The target is an ACT domain-containing protein from the TACK group.

Target sequence: MAAIPKLIDILRKFGTLESLIISDAVTADGERINCVEVKMRMKEGVRIEDLLVLLKMNGFNVESFSKRGLKVKIVVTD

Starting nanobody, numbered sequentially like the target: DVQLVESGGGLVQAGGSLGLSCAASGTISSINVAGWYRQAPGKQREMVATSSSDGKTNYADSAKGRFTISRDNAKNTVYLQMNSLKPEDTAVYYCNYYLILSSNGMADYWGQGTQVTVSS

Predicted starting complex, target first:
Amino acid sequence: MAAIPKLIDILRKFGTLESLIISDAVTADGERINCVEVKMRMKEGVRIEDLLVLLKMNGFNVESFSKRGLKVKIVVTD
Amino acid sequence: DVQLVESGGGLVQAGGSLGLSCAASGTISSINVAGWYRQAPGKQREMVATSSSDGKTNYADSAKGRFTISRDNAKNTVYLQMNSLKPEDTAVYYCNYYLILSSNGMADYWGQGTQVTVSS
Repeated sequence: MAAIPKLIDILRKFGTLESLIISDAVTADGERINCVEVKMRMKEGVRIEDLLVLLKMNGFNVESFSKRGLKVKIVVTD
Repeated sequence: DVQLVESGGGLVQAGGSLGLSCAASGTISSINVAGWYRQAPGKQREMVATSSSDGKTNYADSAKGRFTISRDNAKNTVYLQMNSLKPEDTAVYYCNYYLILSSNGMADYWGQGTQVTVSS
């Protein structure tokens, strides 16, 4: 994903990155895409909805997310 | 189910203007982010403009100062005004609605696209 530095900048506004795993995936149409799995710890008092909105506003496609307490997993594609 | 339909595409000379619109079929509640994307042949789809429900907007560098995204929430309609068009703007333009449904749910709706062709 060519925009990884920007993704990291956005994520760090909301918390601390624990891992970032980049993989390739193939769509049903045969296109190869980059898929980034992010695990992070959110700052207290921030909402995951605000993170998701900021990601989408900057052109990142959020495929899925889950939140357990302050721990968050997000799957992003470009 | 929600379907998005773009309209307003066509052929225009360089320097010209076009207005795109995107209407939703069916009931849509809160739209957290609405956006316009484009894809030229052989290229990856790219974000052009996005608008959040609180009124913030964001534009790709190639669109800043020339394109304006706007919304009519009463009609569930999103617009893209494109001015000072260049041949490089030639692409299929897609509208996109992004909804956050719950702490663990979201919906991401895409239109089928409308062709914009800018001739020199």

All structures and outcomes here come from a structural model, and although plausible, they have not been verified by experiment.

## Met106 to serine

What does M106S do in the binder's CDR3?

It is predicted to be beneficial. Met106 lies against target Val62, Glu63, Ser64 and Phe65, whereas serine only grazes Phe65. Elsewhere, binder Asn58 gains a hydrogen bond to target Asn58. A smaller side chain may let the binder settle more comfortably. This mutant becomes the running best.

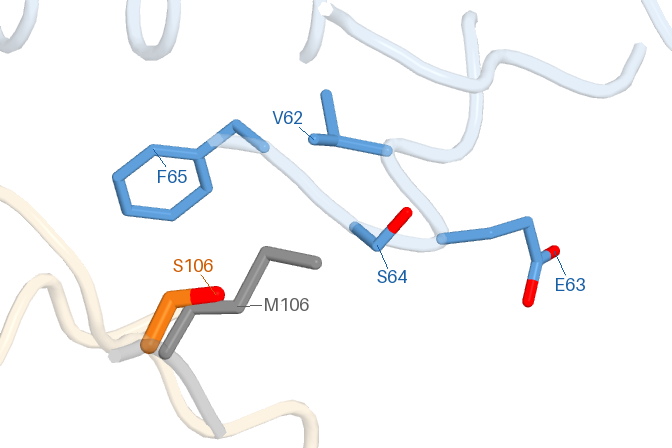
M106S beside target Val62, Glu63, Ser64 and Phe65, with the old side chain gray, the new one orange and target residues blue. Dashes in these pictures mark polar contacts in a single prediction; the text follows the consensus of the predictions, so the two can differ.

## Tyr98 to arginine

How does Y98R, also in CDR3, fare?

The prediction is strongly deleterious. Tyr98 rests against target Lys56, but with arginine the model finds no reliable pose. Putting a positive charge beside lysine, in place of a flat ring, is probably unfavorable.

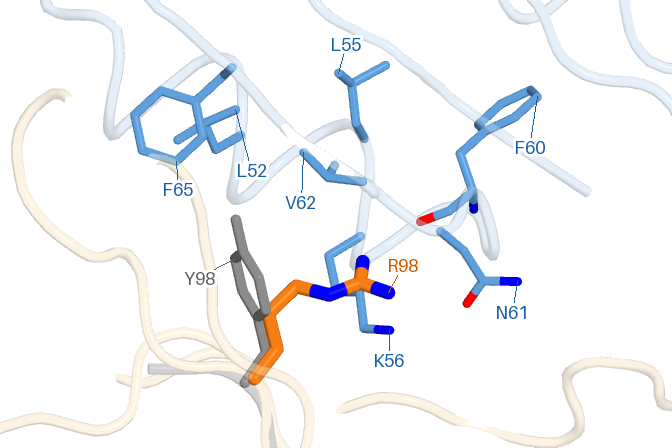
Y98R overlaid on the earlier pose, near target Leu52, Lys56 and Val62.

## Tyr98 to phenylalanine

What about Y98F at the same position?

This replacement is predicted to be beneficial. Tyrosine contacts target Lys56 in the running best, while phenylalanine also reaches Leu52 and Val62. Dropping the hydroxyl plausibly lets the ring nestle among these nonpolar neighbors. Phe98 joins Ser106 in the running best.

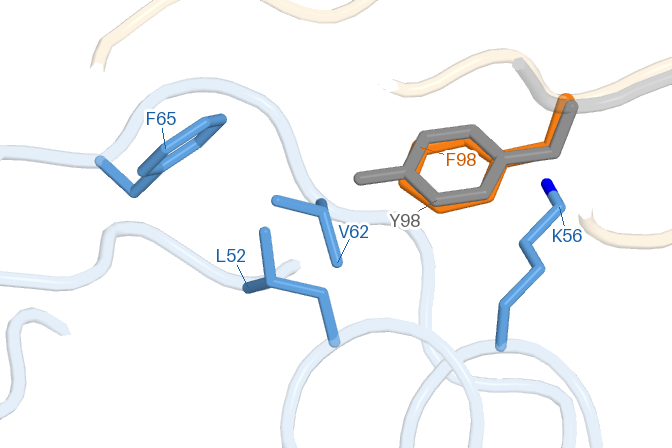
Y98F with target Leu52, Lys56, Val62 and Phe65.

## Asn96 to tyrosine

What follows from N96Y in CDR3?

A strongly deleterious effect is predicted. Asn96 hydrogen-bonds to target Lys56, and the mutant has no dependable placement. Tyrosine is likely too large to offer its hydroxyl where the small amide sits.

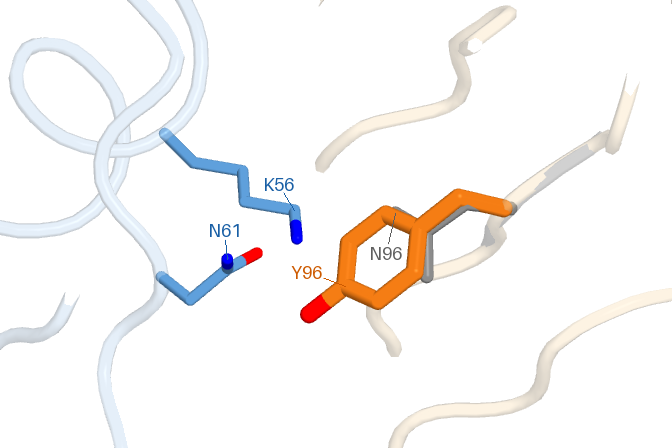
N96Y overlaid on the earlier pose, near target Lys56 and Asn61.

## Phe98 to isoleucine

How does F98I compare with the running best?

It is predicted to be highly deleterious. Phe98 spans target Leu52, Lys56 and Val62, but isoleucine leaves the pose uncertain. Being nonpolar seems insufficient here, and the ring's reach and flat face probably matter.

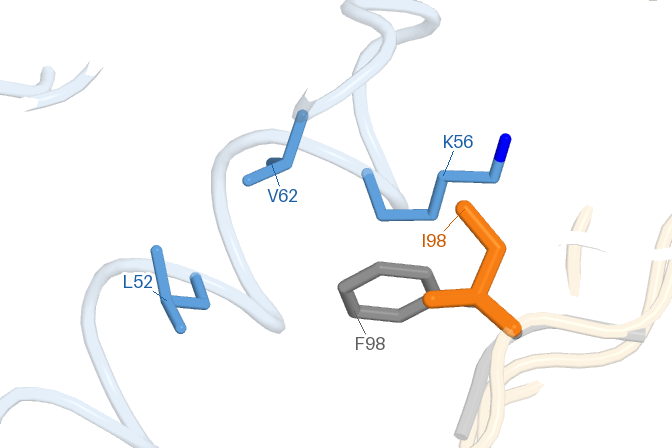
F98I overlaid on the earlier pose, near target Leu52, Lys56 and Val62.

## Asp108 to glycine

What is the effect of D108G in CDR3?

The model predicts a strongly deleterious result. Asp108 forms a salt bridge with target Lys56, and with glycine no convincing complex emerges. Losing the lysine's charge partner is the likely cause, though glycine may also loosen the loop.

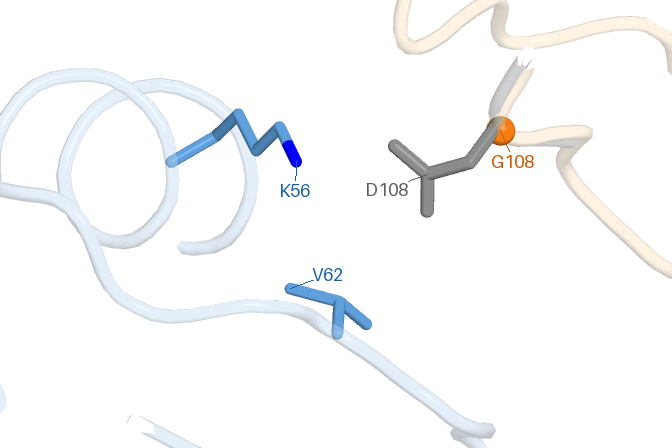
D108G overlaid on the earlier pose, near target Lys56 and Val62.

## Val33 to arginine

In CDR1, what does V33R do?

It is predicted to be strongly deleterious. Val33 sits against Val53, Lys56 and Met57 on a target helix. The mutant adopts a different pose, with arginine hydrogen-bonding to target Thr27 and forming salt bridges with Asp29 and Glu31. The long, charged side chain apparently cannot fit valine's place, and its new partners do not compensate.

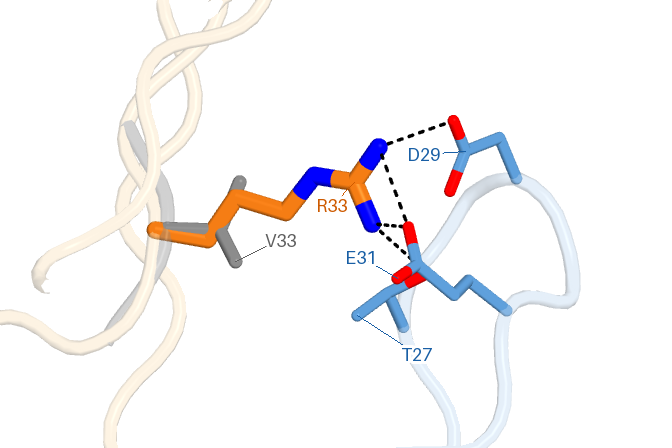
V33R with target Thr27, Asp29 and Glu31, the old binder overlaid on the new pose.

## Val33 to leucine

How does V33L turn out?

This too is predicted to be highly deleterious. Valine's contacts with target Val53, Lys56 and Met57 give way to an unreliable pose. Leucine is still nonpolar, which suggests that size or shape is the obstacle.

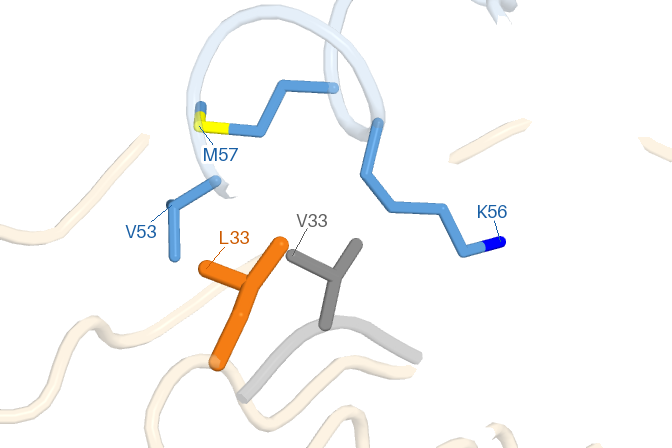
V33L with target Val53, Lys56 and Met57.

## Ile100 to methionine

What happens with I100M in CDR3?

The predicted effect is deleterious. Both side chains touch target Glu49 and Leu52, but binder Phe98 loses its contact with target Val62. Flexible methionine may support the local packing less well than branched isoleucine.

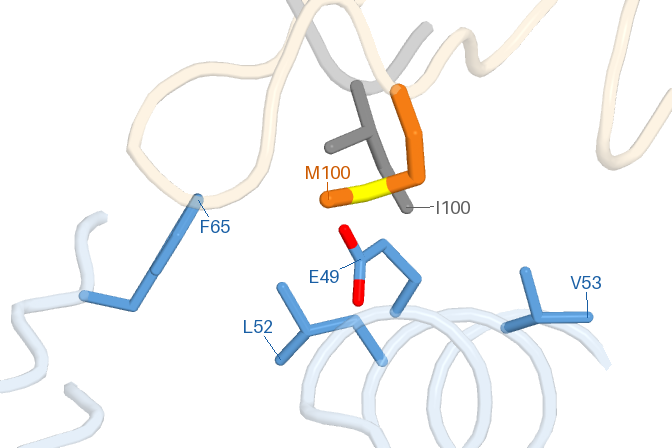
I100M with target Glu49, Leu52, Val53 and Phe65.

## Val33 to isoleucine

What does V33I bring?

It is predicted to be severely deleterious. Isoleucine keeps valine's branching and adds just one carbon, yet the model can no longer place the binder with confidence. With arginine and leucine also faring badly, the space against target Val53, Lys56 and Met57 appears to allow nothing larger than valine.

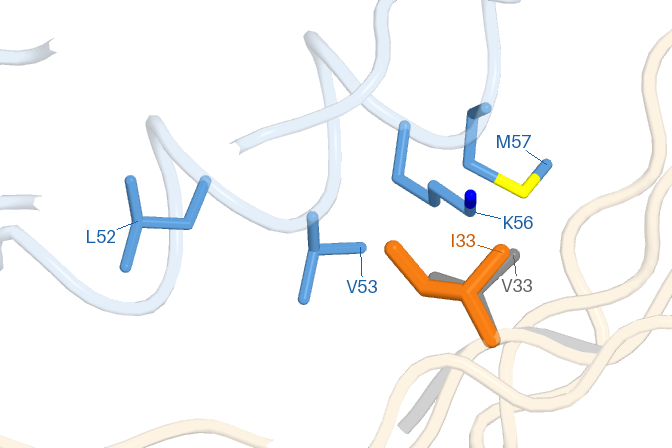
V33I overlaid on the earlier pose, near target Val53, Lys56 and Met57.

## Asn58 to valine

What comes of N58V in the binder's CDR2?

The replacement is predicted to be neutral. Binder Asn58 hydrogen-bonds to target Asn58 and the backbone of target Met57, whereas valine simply leans on Met57. The nonpolar contact may roughly offset the lost bonds. The running best keeps asparagine.

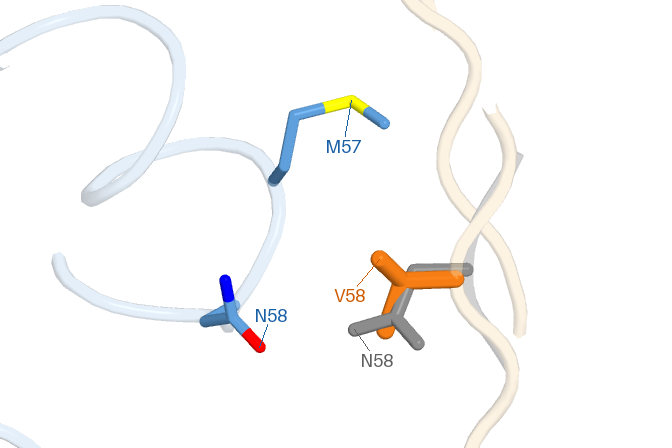
Binder N58V with target Met57 and Asn58.

## Ile100 to aspartate

How does the design respond to I100D?

The outcome is predicted to be strongly deleterious. Ile100 covers target Glu49 and Leu52, while aspartate yields no trustworthy pose. Its carboxylate would probably repel the glutamate and make a poor partner for the leucine.

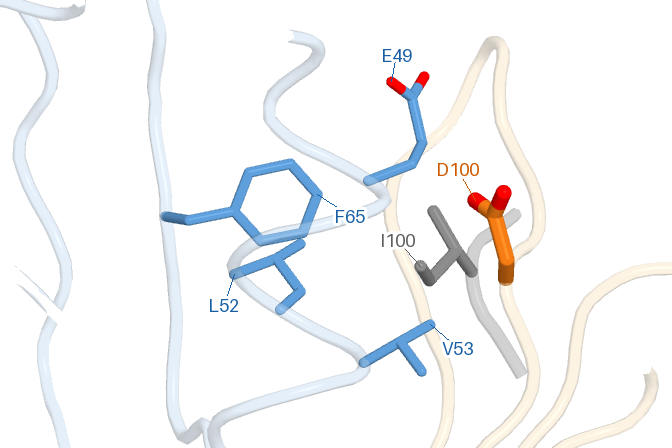
I100D overlaid on the earlier pose, near target Glu49 and Leu52.

## Asp108 to lysine

What results from D108K?

A highly deleterious effect is predicted. The salt bridge to target Lys56 is exchanged for one to target Glu63. Binder Ile31 gains contact with target Glu49 and binder Tyr37 hydrogen-bonds to Lys56, while the bond between the two Asn58 residues disappears. As with glycine, the result suggests that Lys56 needs its acidic partner.

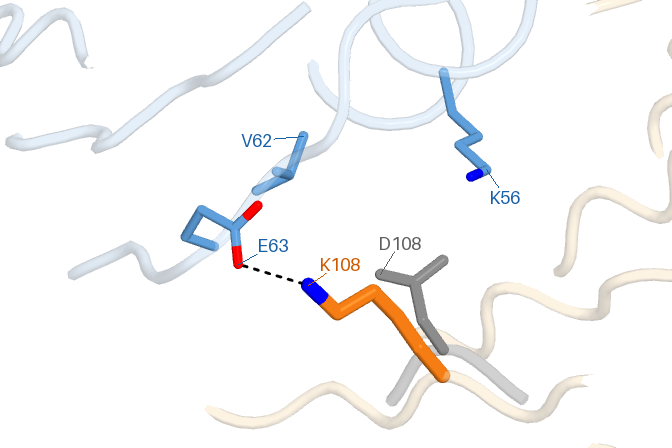
D108K with target Lys56, Val62 and Glu63.

## Gly105 to arginine

What difference does G105R make in CDR3?

It is predicted to be beneficial. Glycine and arginine both merely brush target Phe65, so the contacts do not explain the gain. Arg105 is carried forward with Phe98 and Ser106.

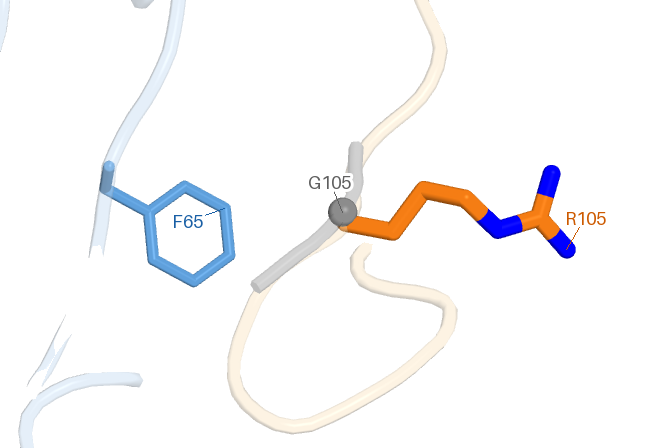
G105R beside target Phe65.

## Asn104 to isoleucine

And what of the neighboring replacement N104I?

This one is predicted to be deleterious. Either residue makes only glancing contact with target Phe65, leaving the cause unclear. Isoleucine may be too exposed to solvent or may suit the loop's shape less well.

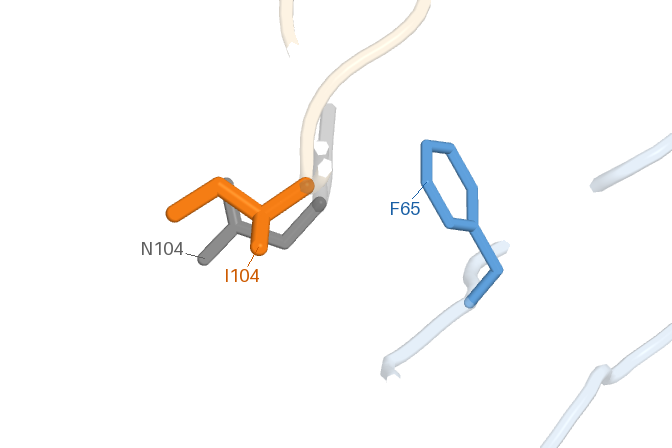
N104I beside target Phe65.

## Asn96 to valine

How does N96V perform?

The model predicts it to be strongly deleterious. Valine cannot reproduce asparagine's hydrogen bond to target Lys56, and no reliable pose is found. Since both valine and bulky tyrosine fare badly, the position seems to need a side chain that is compact as well as polar.

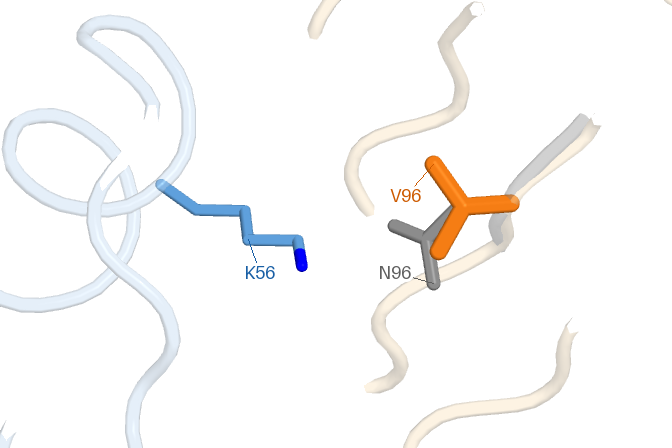
N96V overlaid on the earlier pose, near target Lys56.

## The resulting design

The best design overall combines Y98F, G105R and M106S. It is predicted to be far better than the start, with a confidently modelled interface.

Final sequence: DVQLVESGGGLVQAGGSLGLSCAASGTISSINVAGWYRQAPGKQREMVATSSSDGKTNYADSAKGRFTISRDNAKNTVYLQMNSLKPEDTAVYYCNYFLILSSNRSADYWGQGTQVTVSS

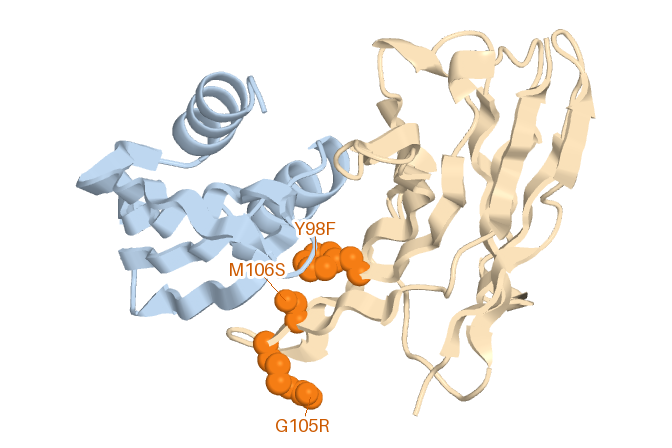
The whole complex, with the target pale blue, the binder pale orange and side chains that differ from the start as orange spheres.

## What this target wants

The predictions favor a binder organized around target Lys56, with a salt bridge from Asp108, a hydrogen bond from Asn96 and a ring at position 98, preferably phenylalanine, that also reaches target Leu52 and Val62. Along the same target helix, they favor small Val33 against Val53 and Met57, and branched, nonpolar Ile100 against Glu49 and Leu52.

Binder Thr50, Ser52 and Asn58 gather around target Met57, and position 58 also tolerates valine. In the framework, Met47 contacts target Gly59, while Gln39 and Gln44 hydrogen-bond to target Glu31 and the Arg32 backbone, though these three positions are untested. Near target Phe65, the predictions prefer Asn104, Arg105 and Ser106, despite their sparse contacts.

The predictions argue against enlarging position 33, putting a positive charge beside target Lys56 or a negative one beside Glu49, and removing either polar partner of Lys56, even in exchange for a salt bridge elsewhere.